# Designing an antibody against the VAMP7A longin domain

The target is the longin domain of vesicle-associated membrane protein 7A from Dictyostelium discoideum. The site spans helices, strands and a short loop, mixing charged side chains with hydrophobic ones.

Target sequence: ILYACVSYKGVCLVEHKIANGNFIDLARRLITKIPPTSKKIYTSENHNFHYISENDLAFLCLCHEKLGVQIPSEFLSDIRQQFIRSYGQSFSQNSPTATYDPFIRVL

Starting antibody Fv: VH: QVQLVQSGAEVKKPGSSVKVSCKASGGSLDDYAIHWVRQAPGQGLEWIGRILPAYGKTNYNQKFKGRATITADKSTSTAYMELSSLRSEDTAVYYCARTDLETPGFFDYWGQGTLVTVSS VL: QIQLTQSPSSLSASVGDRVTITCSASSSIFFMYWYQQKPGKAPKAWIYYDDILESGVPSRFSGSGSGTDYTLTISSLQPEDFATYYCQQDENNIYTFGGGTKVEIK

Backbone model:
């Protein structure tokens, strides 16, 4: 997993990256286009952006395509369960800066 | 600065094949995908396929599967596109183009083009 | 694979005119890319990720759109802008181009 984020209504709540690059800008553009409920992979060249969303809460990770689909899918499901357990219904696109930073360790 | 330099124009007969080369400078091929795009006279652009030289992975437009073969030689920083069973409608300028794997989806550099003329 | 339909296929305009080119996708896509091509030359990278101008592209150019409908706009046409413009998409690593829009001098 090279990058992961959690977003709500197109706004990034928390993110974690392992590698530097243009992926932050691309990921932020992708999250503005994720439907309220979806499960999809956006593939460009040798990278896959995996995402799941429900009720406008979205979870995205960037992976090299060699990782396949199973590990990223399980990762997204796991971080979704953990995020909902930690924050339930108490999240907002307008939360104060760093509100969700404790979740970085999960990402 | 990256430059893509292609082999020269070719005249071919129907039923033959052509192999066009694209030499990259300014870096390792491992950071890039090399794509092939053609343009028939007075017509638009048509994607043929691409290669990821780092691990030899190819992807083709379904229209060209079975006729197009894209390869790369990392030691010479050169990609190749071979098109077989040529027909008159394959007359076109053939371009190589690249994507930077950190800014994917976008052809940031293009070769000068190679005119392939198929005539009897 | 996703088809891109550019409109118009050609247009004539005067220097100083505002020019709008549309590109419609047969199904929803995430990103649109644009290229400029002058006669006898290879295409040039122009706009990527819908609205980001490539280095050296004049600020009179802009891109916009989402889903299936995208536009390239030239706010005040200049003599060097007479060219053919192509849109392109990359969903699922399958690359397709629009048919092109030729911008000519009136």
């Amino acid at each position: 997993i090279l990058y992961a984020c959690v977003s709500y209504k197109g706004v990034c709540l928390v993110e974690h990256k392992i590698a530097n690059g243009n992926f932050i800008d691309l990921a932020r553009r992708l999250i503005t286009k994720i439907p309220p409920t979806s499960k999809k992979i956006y593939t460009s060249e040798n990278h896959n952006f995996h995402y799941i969303s429900e009720n406008d809460l979205a979870f995205l990770c960037l992976c090299h395509e060699k990782l396949g689909v199973q590990i990223p899918s399980e990762f997204l499901s796991d971080i979704r369960q953990q995020f909902i357990r930690s924050y339930g219904q108490s999240f907002s696109q307008n939360s104060p800066t760093a509100t969700y930073d404790p979740f970085i360790r999960v990402l | 600065q990256v430059q893509l330099v292609q082999s020269g124009a070719e005249v071919k007969k129907p039923g033959s094949s052509v192999k066009v080369s694209c030499k990259a400078s300014g870096g390792s091929l491992d950071d890039y995908a090399i794509h092939w795009v053609r343009q028939a006279p007075g017509q638009g652009l048509e994607w043929i396929g691409r290669i990821l030289p780092a691990y030899g992975k190819t992807n083709y437009n379904q229209k060209f599967k079975g006729r197009a073969t894209i390869t790369a030689d990392k030691s010479t920083s050169t990609a190749y596109m071979e098109l077989s069973s040529l027909r008159s409608e394959d007359t076109a300028v053939y371009y190589c183009a690249r994507t930077d794997l950190e800014t994917p989806g976008f052809f940031d550099y293009w070769g000068q083009g190679t005119l392939v003329t198929v005539s009897s | 694979q996703i088809q891109l339909t550019q409109s118009p296929s050609s247009l004539s305009a005067s220097v100083g005119d505002r020019v709008t080119i549309t590109c419609s996708a047969s199904s929803s896509i995430f990103f649109m890319y644009w290229y400029q091509q002058k006669p006898g030359k290879a295409p040039k990278a122009w706009i990527y990720y819908d609205d980001i101008l490539e280095s050296g592209v004049p600020s009179r150019f802009s891109g916009s759109g989402s889903g299936t409908d995208y536009t390239l706009t030239i706010s005040s046409l200049q003599p060097e802008d007479f060219a053919t413009y192509y849109c392109q998409q990359d969903e699922n690593n399958i690359y397709t181009f629009g048919g092109g829009t030729k911008v000519e001098i009136k």

All structures and binding outcomes here are computed, not measured. Numbering runs sequentially along each chain and follows no antibody scheme. Each round mutates the working design, meaning the best so far.

At the start, heavy-chain His35, Arg50 and Thr99 and light-chain Asn93 and Tyr95 make polar contacts with target Glu45. The light chain also covers target Leu26, Leu30 and Tyr42 and forms salt bridges with target Arg29, Lys33 and Lys40.

## The heavy chain around the target's Glu45 loop

Round 1. Do heavy-chain Y55W and E102M weaken or strengthen the grip on the target?

Prediction: They weaken it, and the starting design stays. Heavy-chain Tyr55 rests against target Asn46 and Lys66, while heavy-chain Glu102 only brushes the target from Asn20 to Phe23. The mutant cannot be placed reliably, so the contacts do not reveal whether the larger ring or the lost charge is responsible.

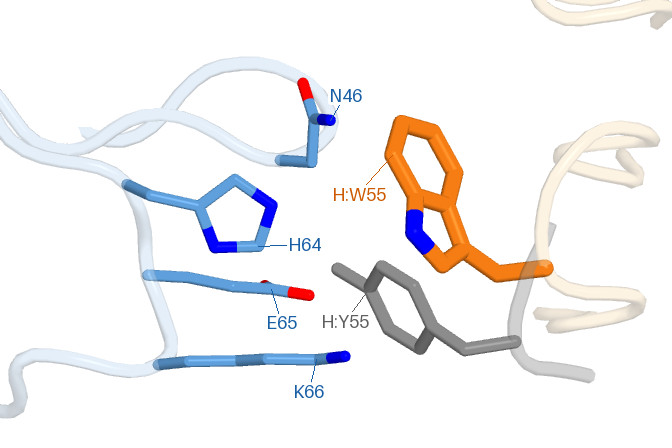
Heavy-chain Y55W with target Asn46, His64, Glu65 and Lys66, showing the old side chain in gray, the new one in orange and target residues in blue. Dashes in these pictures mark polar contacts in a single prediction; the discussion ignores those that don't recur across predictions.

Round 2. Heavy-chain L101I: keep or toss, binding-wise?

Prediction: Toss; modelled binding is far worse. Heavy-chain Leu101 lies against target Glu45, and with isoleucine the binding position becomes uncertain. The two residues are equal in size, so branching closer to the backbone may disturb this loop's fit.

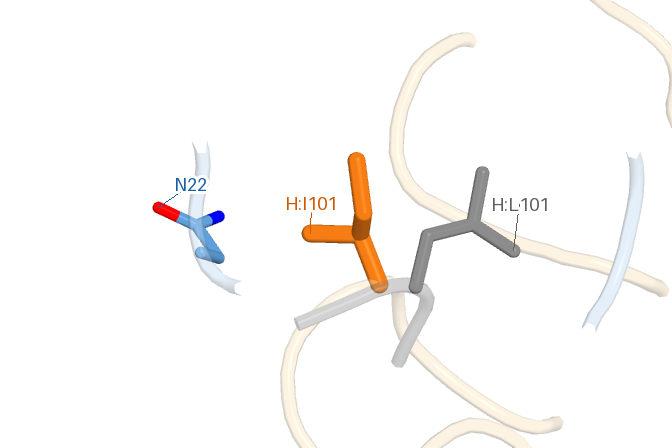
Heavy-chain L101I with target Asn22, the old binder overlaid on the new pose.

Round 3. Does heavy-chain R50Y gain or lose affinity compared with the working design?

Prediction: It loses computed affinity and is dropped. Heavy-chain Arg50 forms a salt bridge with target Glu45, which neutral tyrosine cannot reproduce. That loss is a likely cause, although the mutant gives no dependable structure to inspect.

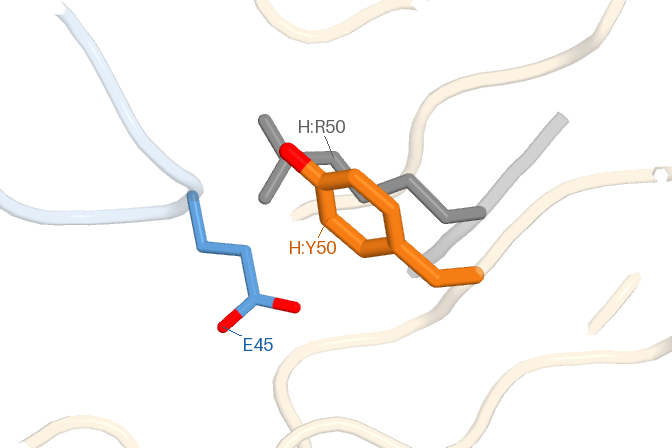
Heavy-chain R50Y with target Glu45.

Round 4. Does heavy-chain Y55N loosen or tighten the grip?

Prediction: Neither; the modelled grip is essentially unchanged, so tyrosine stays. Its packing against target Asn46 and Lys66 gives way to a glancing contact with Lys66. Elsewhere, heavy-chain Glu102 gains a backbone hydrogen bond with target Phe23, and light-chain Glu91 trades its salt bridge to target Lys40 for packing against target Tyr42. These changes may cancel out.

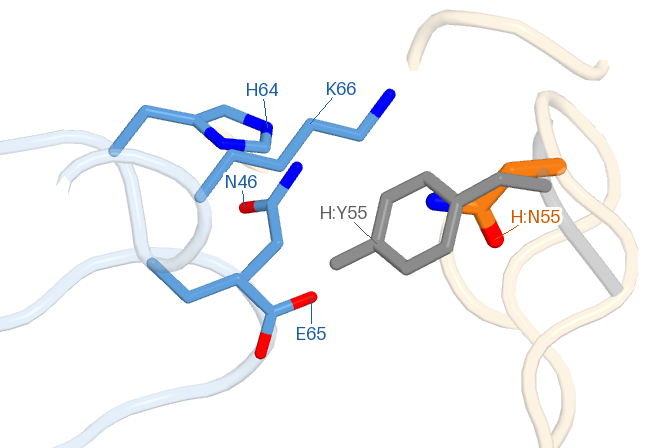
Heavy-chain Y55N with target Asn46, His64, Glu65 and Lys66.

## Contacts across both chains

Round 5. Heavy-chain H35R with light-chain D51Q and N93T: keep or toss?

Prediction: Toss; expected binding worsens sharply. In the working design, heavy-chain His35 hydrogen-bonds to target Glu45, light-chain Asn93 bonds to that residue's backbone, and light-chain Asp51 pairs with target Arg29. Arginine might crowd the target loop, and glutamine removes a charge, but the mutant's placement is unreliable and no single mutation can be blamed.

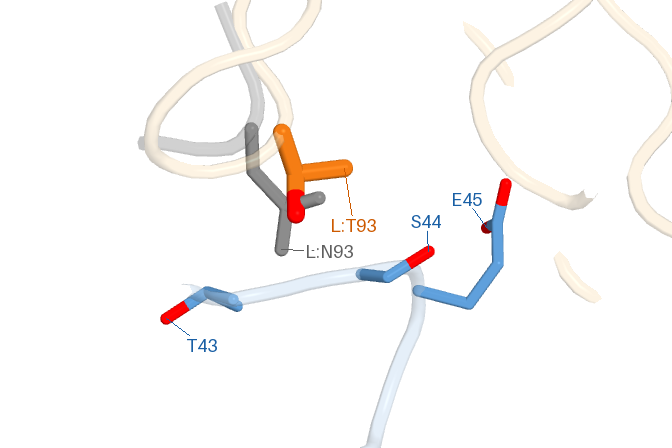
Light-chain N93T with target Thr43, Ser44 and Glu45.

Round 6. Is affinity gained or lost with heavy-chain P104Q plus light-chain D51A and E91I?

Prediction: Much computed affinity is lost, and the set is discarded. Heavy-chain Pro104 sits against target Leu26, Ser44 and Glu45, while light-chain Asp51 and Glu91 pair with target Arg29 and Lys40, respectively. No convincing complex emerges for the mutant. Removing both acids along with a loop-stiffening proline plausibly costs charge matching and shape together.

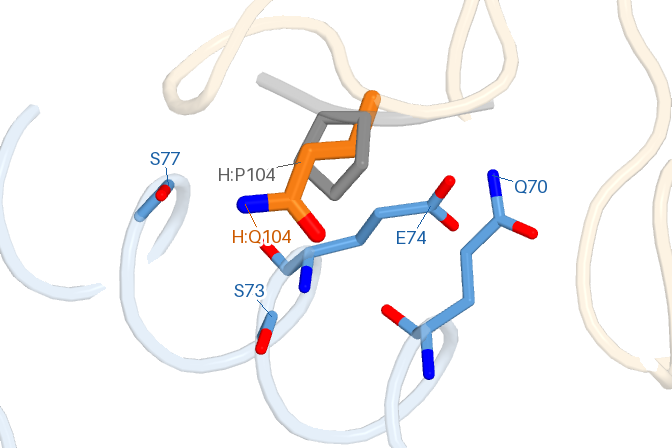
Heavy-chain P104Q with target Gln70, Ser73, Glu74 and Ser77, the old binder overlaid on the new pose.

Round 7. Do heavy-chain T99R and E102L with light-chain D90V weaken or strengthen the grip?

Prediction: They greatly weaken it, so the starting design remains. Heavy-chain Thr99 hydrogen-bonds to target Glu45, light-chain Asp90 does so to target Tyr42 and Ser44, and heavy-chain Glu102 is peripheral. Valine's side chain cannot make such bonds, and arginine needs much more room than threonine. Either could matter, but the new contacts are too uncertain to tell.

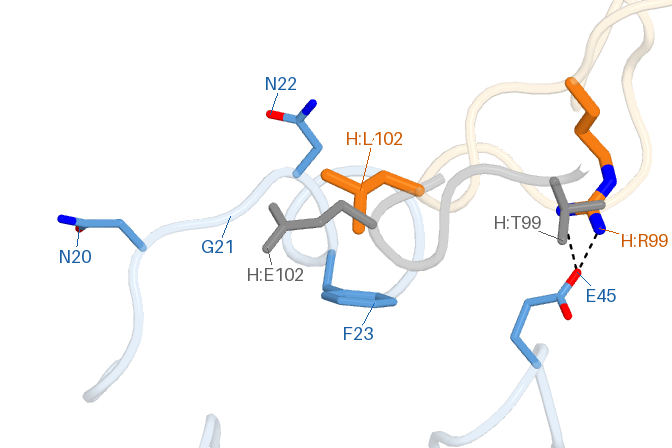
Heavy-chain E102L and T99R with target Asn20, Gly21, Asn22, Phe23 and Glu45.

## The light chain and the target's lysines

Round 8. Light-chain F30D and N92D: keep or toss?

Prediction: Keep; modelled binding improves greatly, and both enter the working design. Light-chain Phe30 lies against target Leu30, Lys33, Tyr42 and Tyr51. Aspartate retains contact with Leu30 and Tyr42 and a backbone hydrogen bond with Lys33, while adding a salt bridge to target Lys40 and a hydrogen bond to target Tyr51.

Light-chain position 92 only grazes the target before and after. Elsewhere, light-chain Tyr33 gains a hydrogen bond to target Tyr42, and heavy-chain Tyr55 leaves target Asn46. The contacts suggest that an acid suits this patch of lysines and tyrosines, although neither mutation is tested alone.

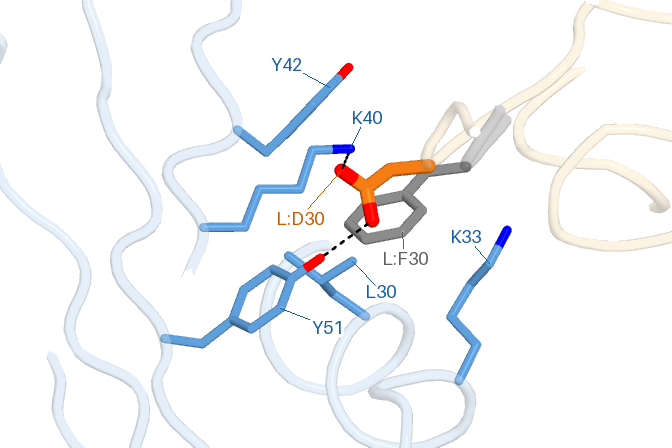
Light-chain F30D with target Leu30, Lys33, Lys40, Tyr42 and Tyr51.

## The heavy-chain side of the interface

Round 9. Does heavy-chain Y55N gain or lose affinity in this new working design?

Prediction: It loses computed affinity and is set aside. Tyrosine leans on target Lys66, whereas asparagine makes no lasting contact. Heavy-chain packing shifts, and light-chain Asp51 loses its salt bridge to target Arg29. The same mutation is neutral in round 4, so its effect appears to depend on the surrounding interface.

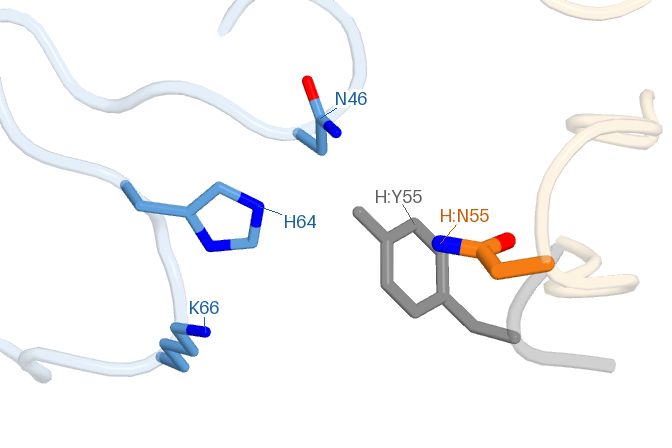
Heavy-chain Y55N with target Asn46, His64 and Lys66.

Round 10. Do heavy-chain K57T and light-chain S28D weaken or strengthen the grip?

Prediction: Neither; the expected grip is about the same, and the pair is not adopted. Threonine gives up the salt bridge from heavy-chain Lys57 to target Glu65, and light-chain position 28 merely skims target Lys40 in either form. That bridge may be dispensable, or offset by new packing such as light-chain Phe31 against target Lys33.

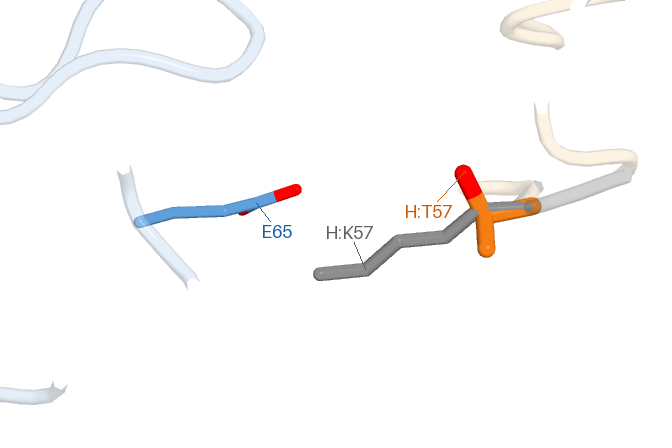
Heavy-chain K57T with target Glu65.

Round 11. Heavy-chain A33S, Y55N and F106L: keep or toss?

Prediction: Keep; modelled binding improves, and all three carry forward. Heavy-chain Ala33 simply touches target Glu45, whereas serine offers it a hydrogen bond, as heavy-chain His35 and Thr99 lose theirs. Heavy-chain Asn55 gives up contact with target Lys66, and heavy-chain position 106 has no persistent contact either way.

Backbone hydrogen bonds also appear between heavy-chain Leu101 and target Asn22, and between light-chain Ser28 and target Lys40. A small hydroxyl donor beside a carboxylate is an appealing explanation, but the gain belongs to the whole set.

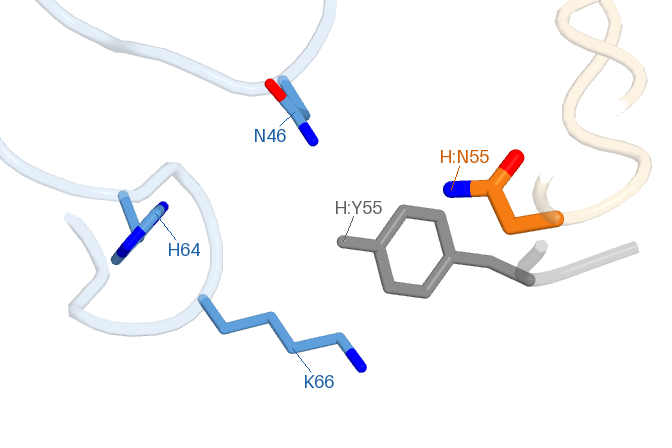
Heavy-chain Y55N with target Asn46, His64 and Lys66.

## The CDR3 loops and their neighbours

Round 12. Does heavy-chain L101I with light-chain D90E gain or lose affinity?

Prediction: The pair loses computed affinity and is dropped. Heavy-chain Ile101 still meets target Glu45 and adds target Phe23, but lacks leucine's backbone hydrogen bond to target Asn22. Light-chain Glu90 keeps the hydrogen bond to target Tyr42, adds one to target Ser44 and shifts its packing there. Given round 2, isoleucine is a reasonable suspect, though the longer acid may contribute.

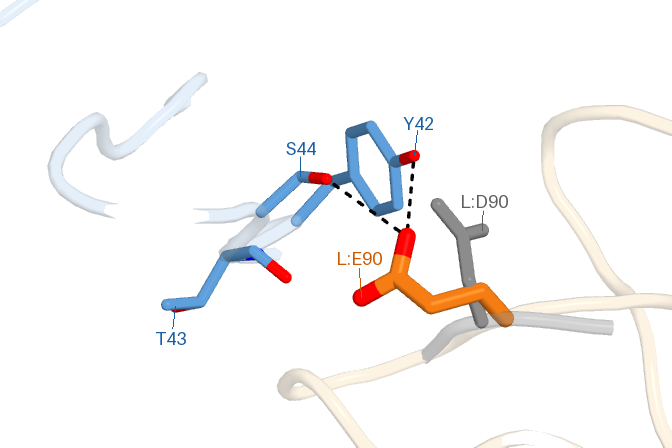
Light-chain D90E with target Tyr42, Thr43 and Ser44.

Round 13. Does heavy-chain F107L weaken or strengthen the grip?

Prediction: It strengthens the modelled grip and joins the working design. Neither side chain stays in contact with the target, so direct contacts do not explain the gain. Light-chain Glu91 and Asn93 gain packing against target Tyr42 and Ser44, respectively, perhaps because the smaller residue lets the antibody chains settle differently.

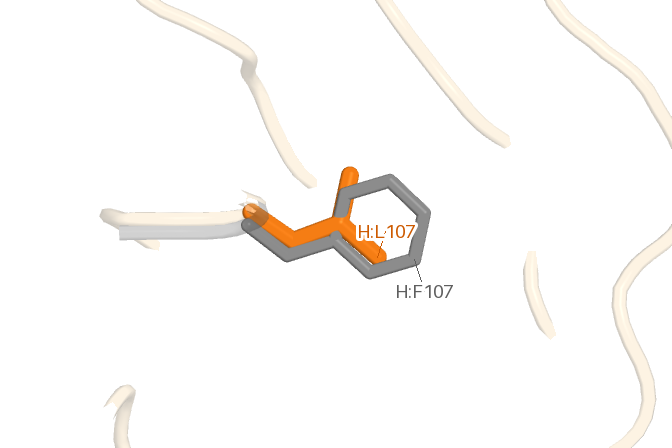
Heavy-chain F107L, with no target residue near enough to draw.

Round 14. Heavy-chain L52H: keep or toss?

Prediction: Either; expected binding is about the same, so leucine stays. It rests against target Asn46, whereas histidine only brushes target Glu45. That packing may matter little, or new hydrogen bonds from light-chain Tyr49 and Tyr70 to target Arg29 and Lys33 may compensate.

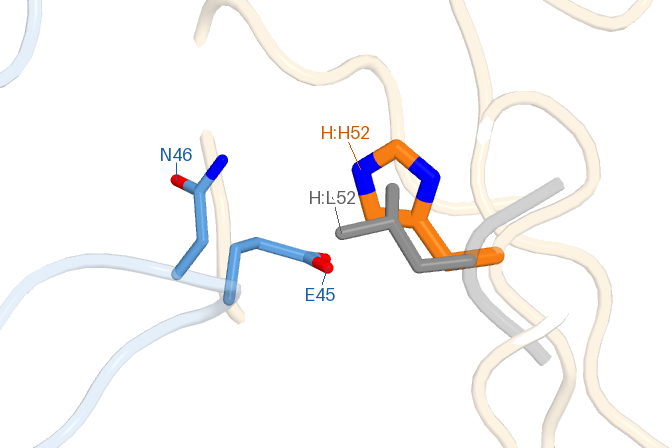
Heavy-chain L52H with target Glu45 and Asn46.

## The whole interface

The best design comes from round 13 and is predicted to bind far better than the start, with a confidently modelled interface. It carries heavy-chain A33S, Y55N, F106L and F107L, plus light-chain F30D and N92D.

Final sequence: VH: QVQLVQSGAEVKKPGSSVKVSCKASGGSLDDYSIHWVRQAPGQGLEWIGRILPANGKTNYNQKFKGRATITADKSTSTAYMELSSLRSEDTAVYYCARTDLETPGLLDYWGQGTLVTVSS VL: QIQLTQSPSSLSASVGDRVTITCSASSSIDFMYWYQQKPGKAPKAWIYYDDILESGVPSRFSGSGSGTDYTLTISSLQPEDFATYYCQQDEDNIYTFGGGTKVEIK

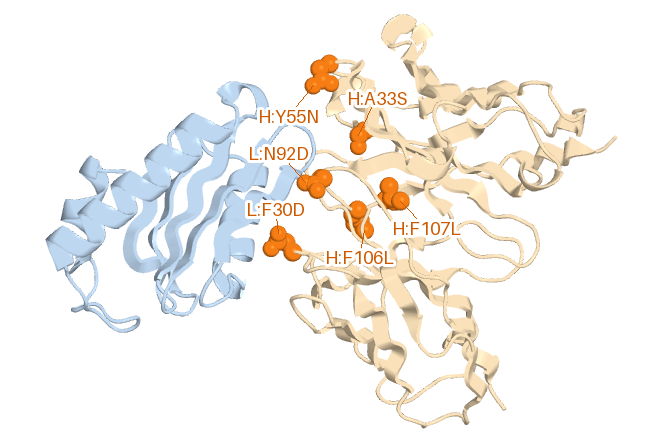
The final complex, with the target in pale blue, the binder in pale orange and side chains that differ from the start as orange spheres.

The predictions favor an acidic light-chain surface: Asp30 and Glu91 facing target Lys40, Asp50 facing target Lys33, Asp51 facing target Arg29, and Asp90 bonding to target Tyr42. Beside these, aromatic light-chain Phe31 and Tyr49 cover the target helix, though neither is varied here.

Around target Glu45, they favor a positive charge at heavy-chain Arg50, leucine at heavy-chain 101, and compact hydrogen-bond donors such as heavy-chain Ser33 and light-chain Asn93. Behind the interface, heavy-chain 107 does better with leucine than phenylalanine. Heavy-chain 52 and 57 appear more tolerant, while 55 depends on context.

The predictions argue against tyrosine at heavy-chain 50 and isoleucine at heavy-chain 101. On the less specific evidence of combined mutations, they also discourage crowding target Glu45 with further arginines or stripping acids from the light chain.